Fitting a minibinder to a four helix bundle protein

The site on this four helix bundle protein posed a problem of mixed chemistry. Aromatic and aliphatic side chains lay among lysines and carboxylates, so a binder had to cover greasy surface while leaving charged groups with either water or a partner. All structures and effects on binding described here were computed, not measured.

Target sequence: MPTIKSFEELPVWKDARKFANKIYNLTNKFPKEENYGLTSQITRATVSIGSNIAEGFDRYSKKDFIKFLIIARGSISEIQNDLYIALDLKYIKQNDFQETYALAKELGKQINGFIKYLRLYDKNNSKDGKVNEEYCKYDF

Starting design, a helical minibinder of 64 residues: MSELEKLVKEALEEIEKVKSEEIREEARKFVKEVIKKYKEDPDADEKDAQMAMLFLLKQLEKAR

The binder met the target mainly through its second and third helices. Each variant was made from the best design so far, and every replacement was in the binder.

Glu33Val changed a second-helix glutamate that rested against target Leu120. The change seemed to do nothing to predicted binding, and the starting design was retained. Valine touched the same leucine, suggesting that this contact needed only some hydrocarbon, which either side chain could supply.

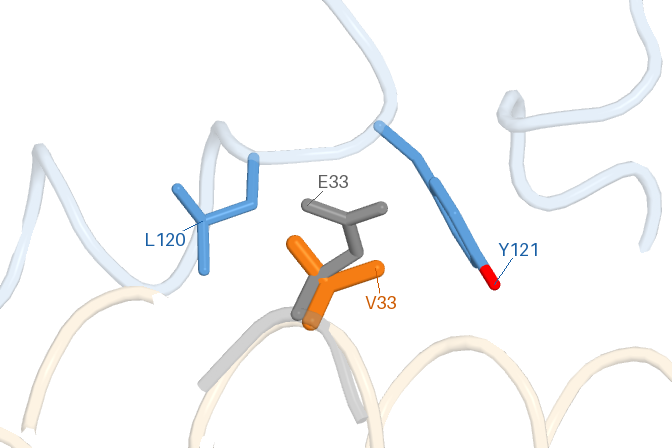
Glu33Val beside target Leu120 and Tyr121, with the old side chain in gray, the new one in orange and target residues in blue. The close-ups each come from a single predicted structure, whose polar contacts are dashed; only those that persist from model to model count as bonds in the text.

Lys37Glu reversed a charge one turn further along, where the lysine lay against target Tyr117 and Leu120. The complex with this variant was predicted to be tighter, and it became the best design so far. Glutamate kept both contacts and formed a salt bridge with target Lys116, as did binder Asp41. Placing an acid where a base had been, next to a target lysine, probably accounted for the gain.

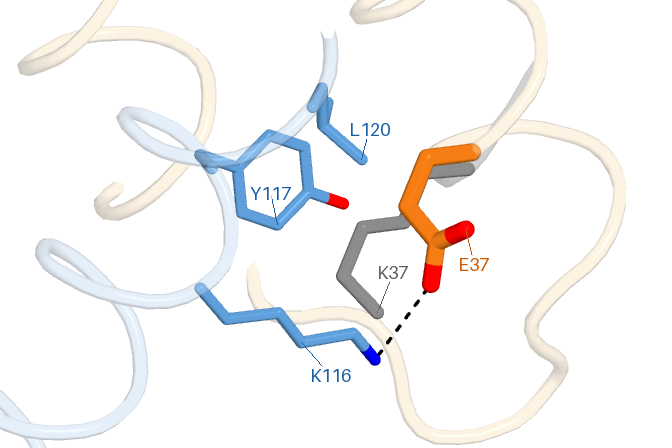
Lys37Glu with target Lys116, Tyr117 and Leu120.

Phe55Trp enlarged a third-helix ring that sat among target Phe57, Lys62, Phe65 and Leu118. Once it was made, the binder was expected to grip more loosely, so phenylalanine stayed. Tryptophan kept those neighbors and reached target Phe140, but binder Phe30 lost its contacts with target Leu118 and Phe140, and binder Gln59 lost a hydrogen bond to the target backbone. In this setting, the larger ring may have been accommodated at its neighbors' expense.

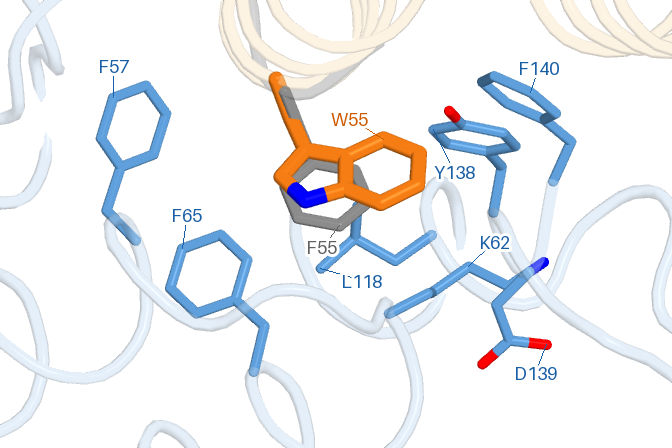
Phe55Trp among target Phe57, Lys62, Phe65, Leu118 and Phe140.

Asp48Ala removed a third-helix carboxylate lying against target Gly113 and Tyr117. The variant showed better predicted binding and was carried forward with Glu37. Alanine also touched target Phe114, while neighboring binder Lys47 gained a salt bridge to target Asp15. Burying an unpaired charge costs hydration energy, so a methyl group probably suited this largely nonpolar patch better.

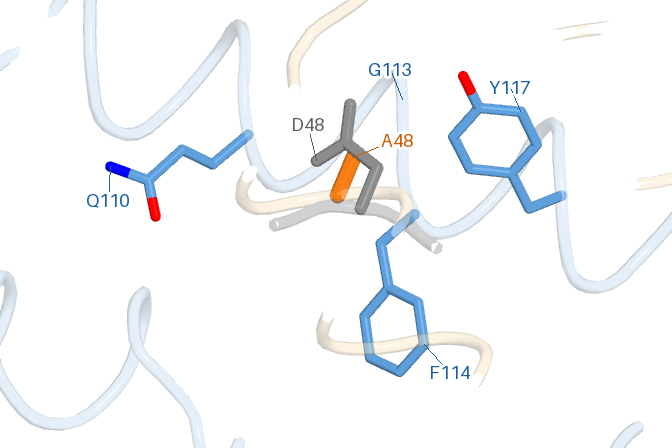
Asp48Ala with target Gln110, Gly113, Phe114 and Tyr117.

Ala52Asp put a carboxylate on the next turn, where alanine met target Tyr117. In the calculations, it appeared to compromise binding severely and was discarded. The variant could not be placed reliably on the target, so its contacts were unknown. A plausible reason was that aspartate brought both bulk and charge to a close aromatic surface.

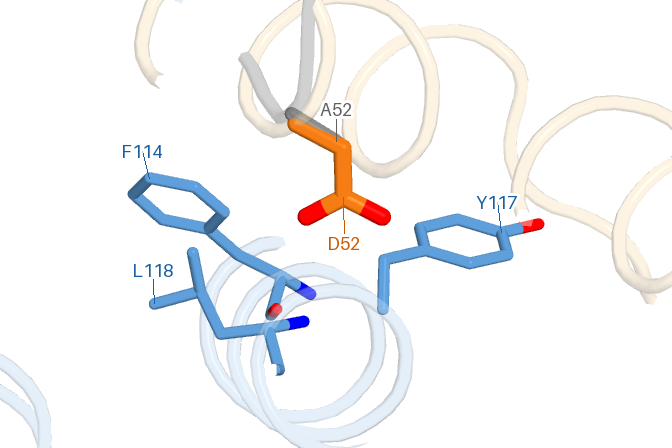
Ala52Asp laid onto the earlier design's pose, with target Phe114, Tyr117 and Leu118.

Phe30Val shrank a second-helix residue that touched target Tyr121. Bearing this replacement, the binder was predicted to bind with about the same strength, and it was not adopted. Valine contacted target Tyr121 and Phe140, and binder Leu60 also reached that phenylalanine. A ring at position 30 was apparently dispensable here.

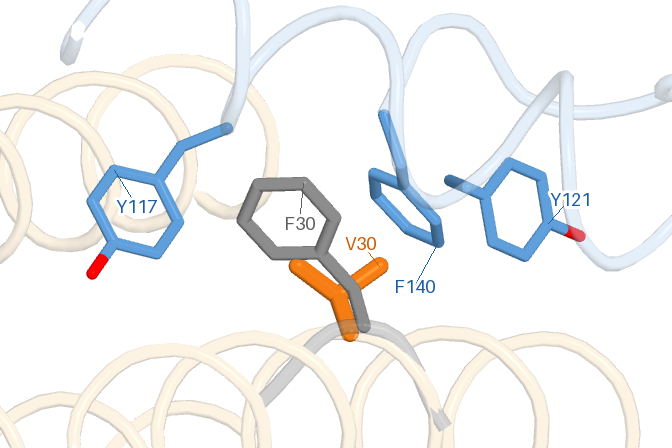
Phe30Val with target Tyr117, Tyr121 and Phe140.

Glu26Arg reversed the charge of a second-helix residue that hydrogen-bonded to target Tyr121 and lay against target Tyr138 and Phe140. The change seemed to make no difference to computed binding, so glutamate stayed. Arginine gave up target Tyr121 but kept the other two rings and bonded to the backbone of target Tyr135. One hydrogen bond may simply have stood in for another.

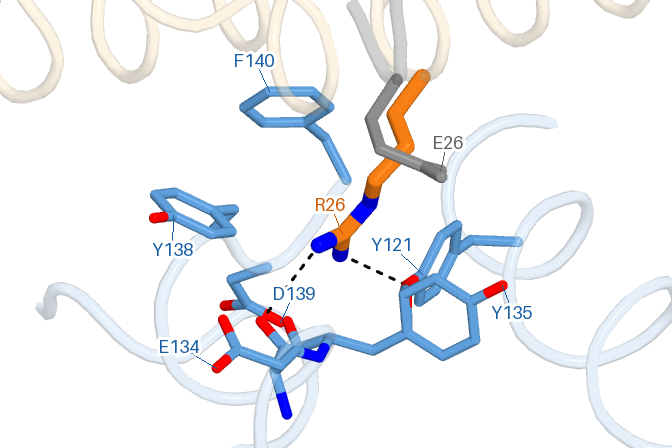
Glu26Arg with target Tyr121, Tyr135, Tyr138 and Phe140.

Glu14His/Phe30Arg/Glu37Arg altered the first two helices. Binder Glu14 had only grazed target Pro2, Phe30 had touched target Tyr121, and Glu37 had paired with target Lys116. The resulting complex was predicted to be less tight than that of the best design so far, and the variant was dropped. The salt bridges from binder positions 37 and 41 disappeared, and Arg30, although bonded to the backbone of target Phe140, sat near the like charge of target Lys62. Positive charge near target lysines was a likely liability, though no single replacement could be blamed.

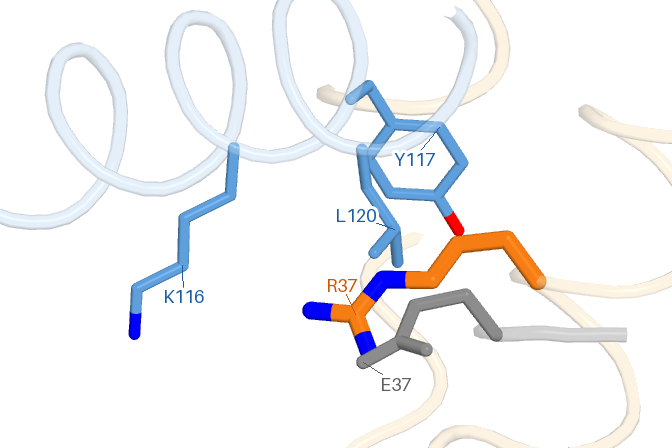
Glu37Arg with target Lys116, Tyr117 and Leu120.

Asp45Leu changed the loop before the third helix, where aspartate contacted target Lys109 and Gln110 and lay near the like charge of target Glu106. With leucine in place, the binder was expected to grip far more loosely, and aspartate was kept. Leucine merely brushed target Gly113 and Tyr117, while binder Asp41 lost its salt bridge and Ala48 lost contact with target Phe114. The aspartate may have helped position the loop, a role that outweighed any repulsion.

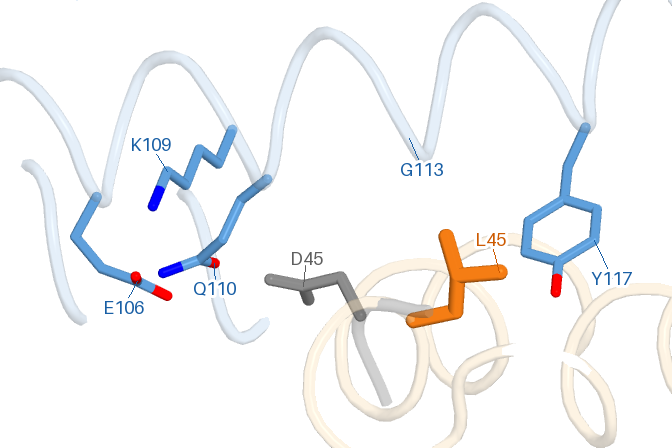
Asp45Leu with target Glu106, Lys109, Gln110, Gly113 and Tyr117.

Leu57Ala trimmed a third-helix side chain that leaned on target Lys5. The variant showed essentially unchanged predicted binding and was not carried forward. Alanine made no lasting contact, binder Glu10 lost its salt bridge to target Lys5, and binder Leu54 lost touch with target Lys5 and Glu9. These contacts therefore seemed to contribute little.

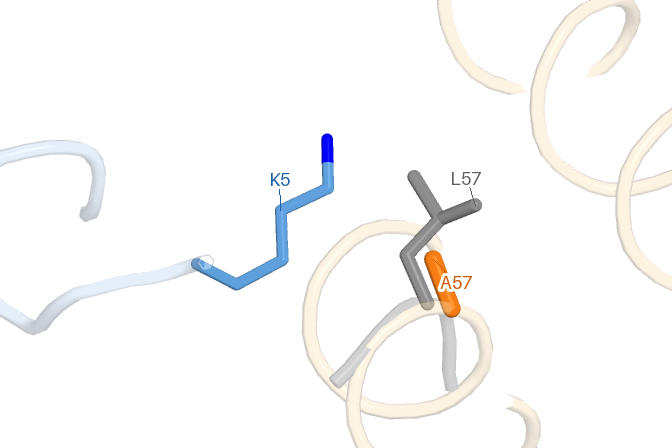
Leu57Ala beside target Lys5.

Leu54Asn placed a polar amide in the third helix, where leucine had covered target Lys5, Glu9 and Leu10. As modelled, it appeared to weaken binding greatly and was rejected. The binder shifted, leaving asparagine against target Ile4 and breaking the salt bridges of binder Glu10 and Glu37. Since losing the target Lys5 and Glu9 contacts had just been tolerated, nonpolar cover of target Leu10 was probably what mattered.

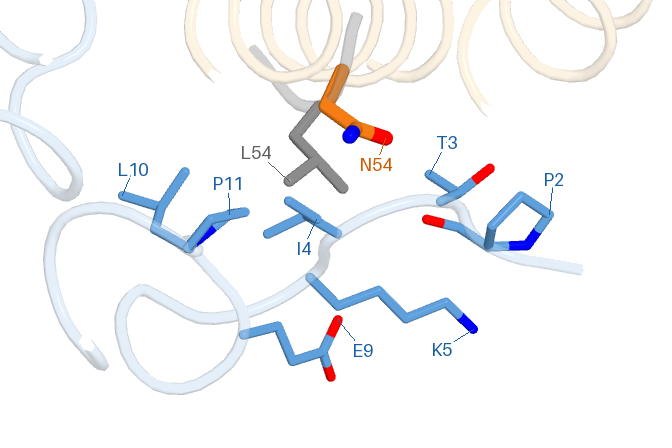
Leu54Asn with target Ile4, Lys5, Glu9 and Leu10.

Glu33Tyr/Glu37Ile/Tyr38Ile remade the end of the second helix. Binder Glu33 and Tyr38 had made only glancing contact with target Leu120 and Tyr117 respectively, whereas Glu37 had bridged to target Lys116. Bearing these replacements, the binder was predicted to bind much less strongly, and none was kept. Ile37 still touched target Tyr117 and Leu120 but could form no salt bridge, Tyr33 found no stable partner, and Ile38 remained marginal. Losing the charge pair probably contributed, although its effect was not isolated.

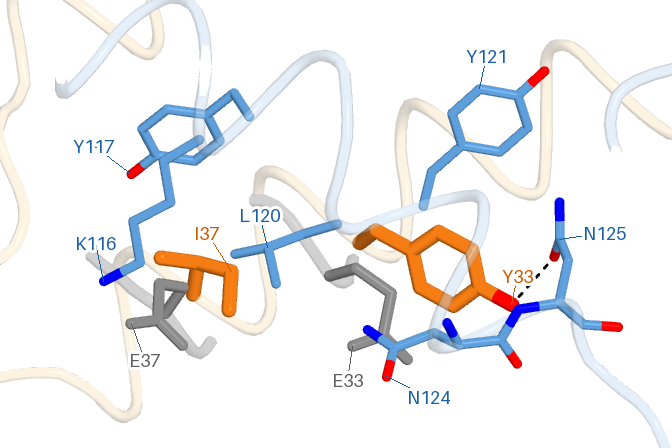
Glu37Ile and Glu33Tyr with target Lys116, Tyr117, Leu120 and Tyr121.

Glu26Ile/Leu54Glu/Glu61Asp replaced the glutamate bonded to target Tyr121, the leucine over target Leu10, and a third-helix glutamate touching target Ile4. Together the changes seemed to hurt predicted binding badly and were discarded. Ile26 lay against target Tyr135 and Phe140 without a hydrogen bond, Glu54 retained only target Leu10, and Asp61 had no persistent contact. A carboxylate against leucine was a reasonable suspect, in keeping with Leu54Asn, but the other replacements may have shared the cost.

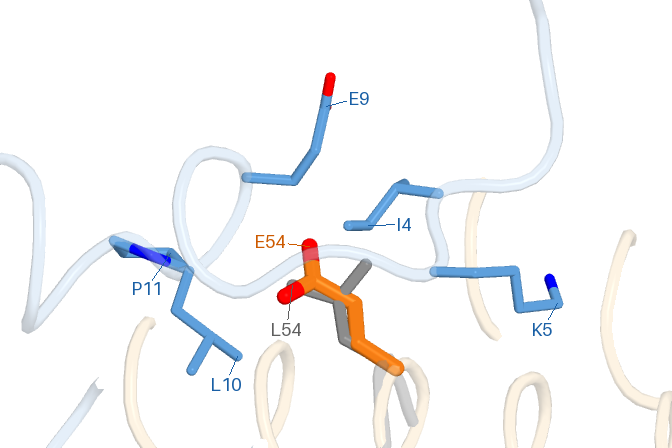
Leu54Glu with target Lys5, Glu9, Leu10 and Pro11.

Ala44Ile enlarged a loop residue that had only skimmed target Tyr117. The complex with this variant was computed to be far less tight, so alanine stayed. Isoleucine gained no firm contact, binder Asp45 and Met51 lost target Gln110, and binder Ala48 lost target Phe114. With polar contacts gained elsewhere, these losses did not fully explain so large a drop. The branched side chain may have distorted the loop.

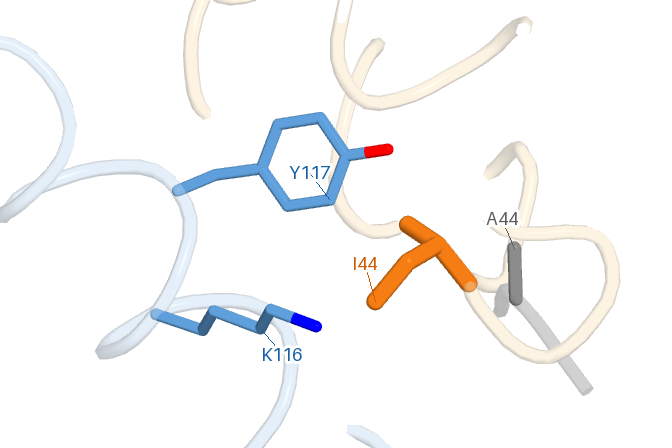
Ala44Ile near target Lys116 and Tyr117.

Glu33Gln/Lys58Arg/Glu61Val involved both main interface helices. Binder Glu33 had hardly reached target Leu120, Lys58 had touched target Phe57 and bonded to its backbone, and Glu61 had met target Ile4. Once these were made, the binder was expected to grip about as tightly as the best design so far, which stayed in place. Arg58 kept the backbone bond and added a salt bridge to target Asp58, Val61 touched target Pro2, and Gln33 remained peripheral. The added bridge brought no evident net benefit, perhaps because water competed for its charges.

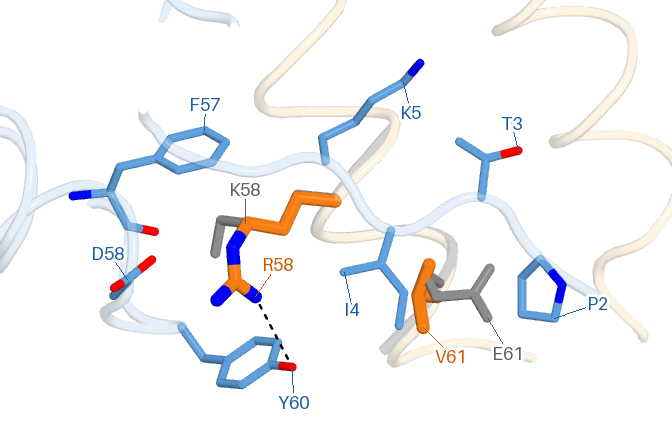
Lys58Arg and Glu61Val with target Pro2, Ile4, Phe57 and Asp58.

Phe30Tyr/Leu54Ile/Phe55Trp exchanged hydrophobic residues for close relatives. Binder Phe30 had touched target Tyr121, Leu54 had covered target Lys5, Glu9 and Leu10, and Phe55 by now sat among target Lys62, Phe65, Phe114, Leu118 and Phe140. The variant showed better predicted binding and became the best design so far. Tyr30 hydrogen-bonded to the backbone of target Tyr117 and added contact with target Phe140. Ile54 kept target Lys5 and Leu10 and reached Phe57. Trp55 added target Phe57 and Ser61 and bonded to the backbone of target Asp139.

Tyrosine and tryptophan both combine a ring with a hydrogen-bond donor, which may have suited a nonpolar surface bordered by backbone carbonyls. Yet Phe55Trp alone had lowered predicted binding before Asp48Ala was made. Either its new surroundings accommodated it or its companions outweighed its cost, so the credit belonged to the set.

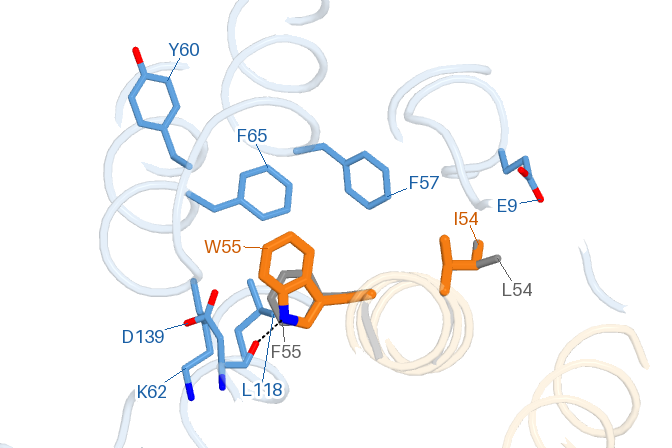
Phe55Trp and Leu54Ile with target Phe57, Lys62, Phe65, Leu118 and Asp139.

The best design overall carried Phe30Tyr/Lys37Glu/Asp48Ala/Leu54Ile/Phe55Trp. It was predicted to bind far better than the starting design, and its interface was modelled with confidence.

Final sequence: MSELEKLVKEALEEIEKVKSEEIREEARKYVKEVIKEYKEDPDADEKAAQMAMIWLLKQLEKAR

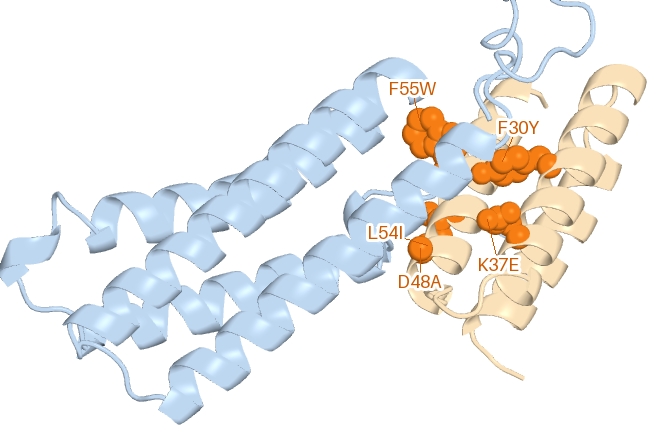
The whole final complex, with the target in pale blue, the binder in pale orange and side chains that differ from the start as orange spheres.

The predictions favored a nonpolar face on the binder's third helix, with small alanines at 48 and 52 against target Tyr117, an aliphatic residue at 54 over target Leu10, and an aromatic ring at 55 among target Phe57, Phe65, Phe114, Leu118 and Phe140. Tryptophan at 55 was favored only in the company of binder Tyr30 and Ile54. Binder Met51 also lay in this face but was never varied. Alongside it, the predictions favored an acid at binder position 37 facing target Lys116, and a loop retaining Ala44 and Asp45. Binder positions 26, 30, 33 and 57 tolerated the single replacements tried. The features to avoid, by these predictions, were carboxylates at 48 or 52, polar side chains at 54, positive charge at 37, and bulky hydrophobic residues at 44 or 45.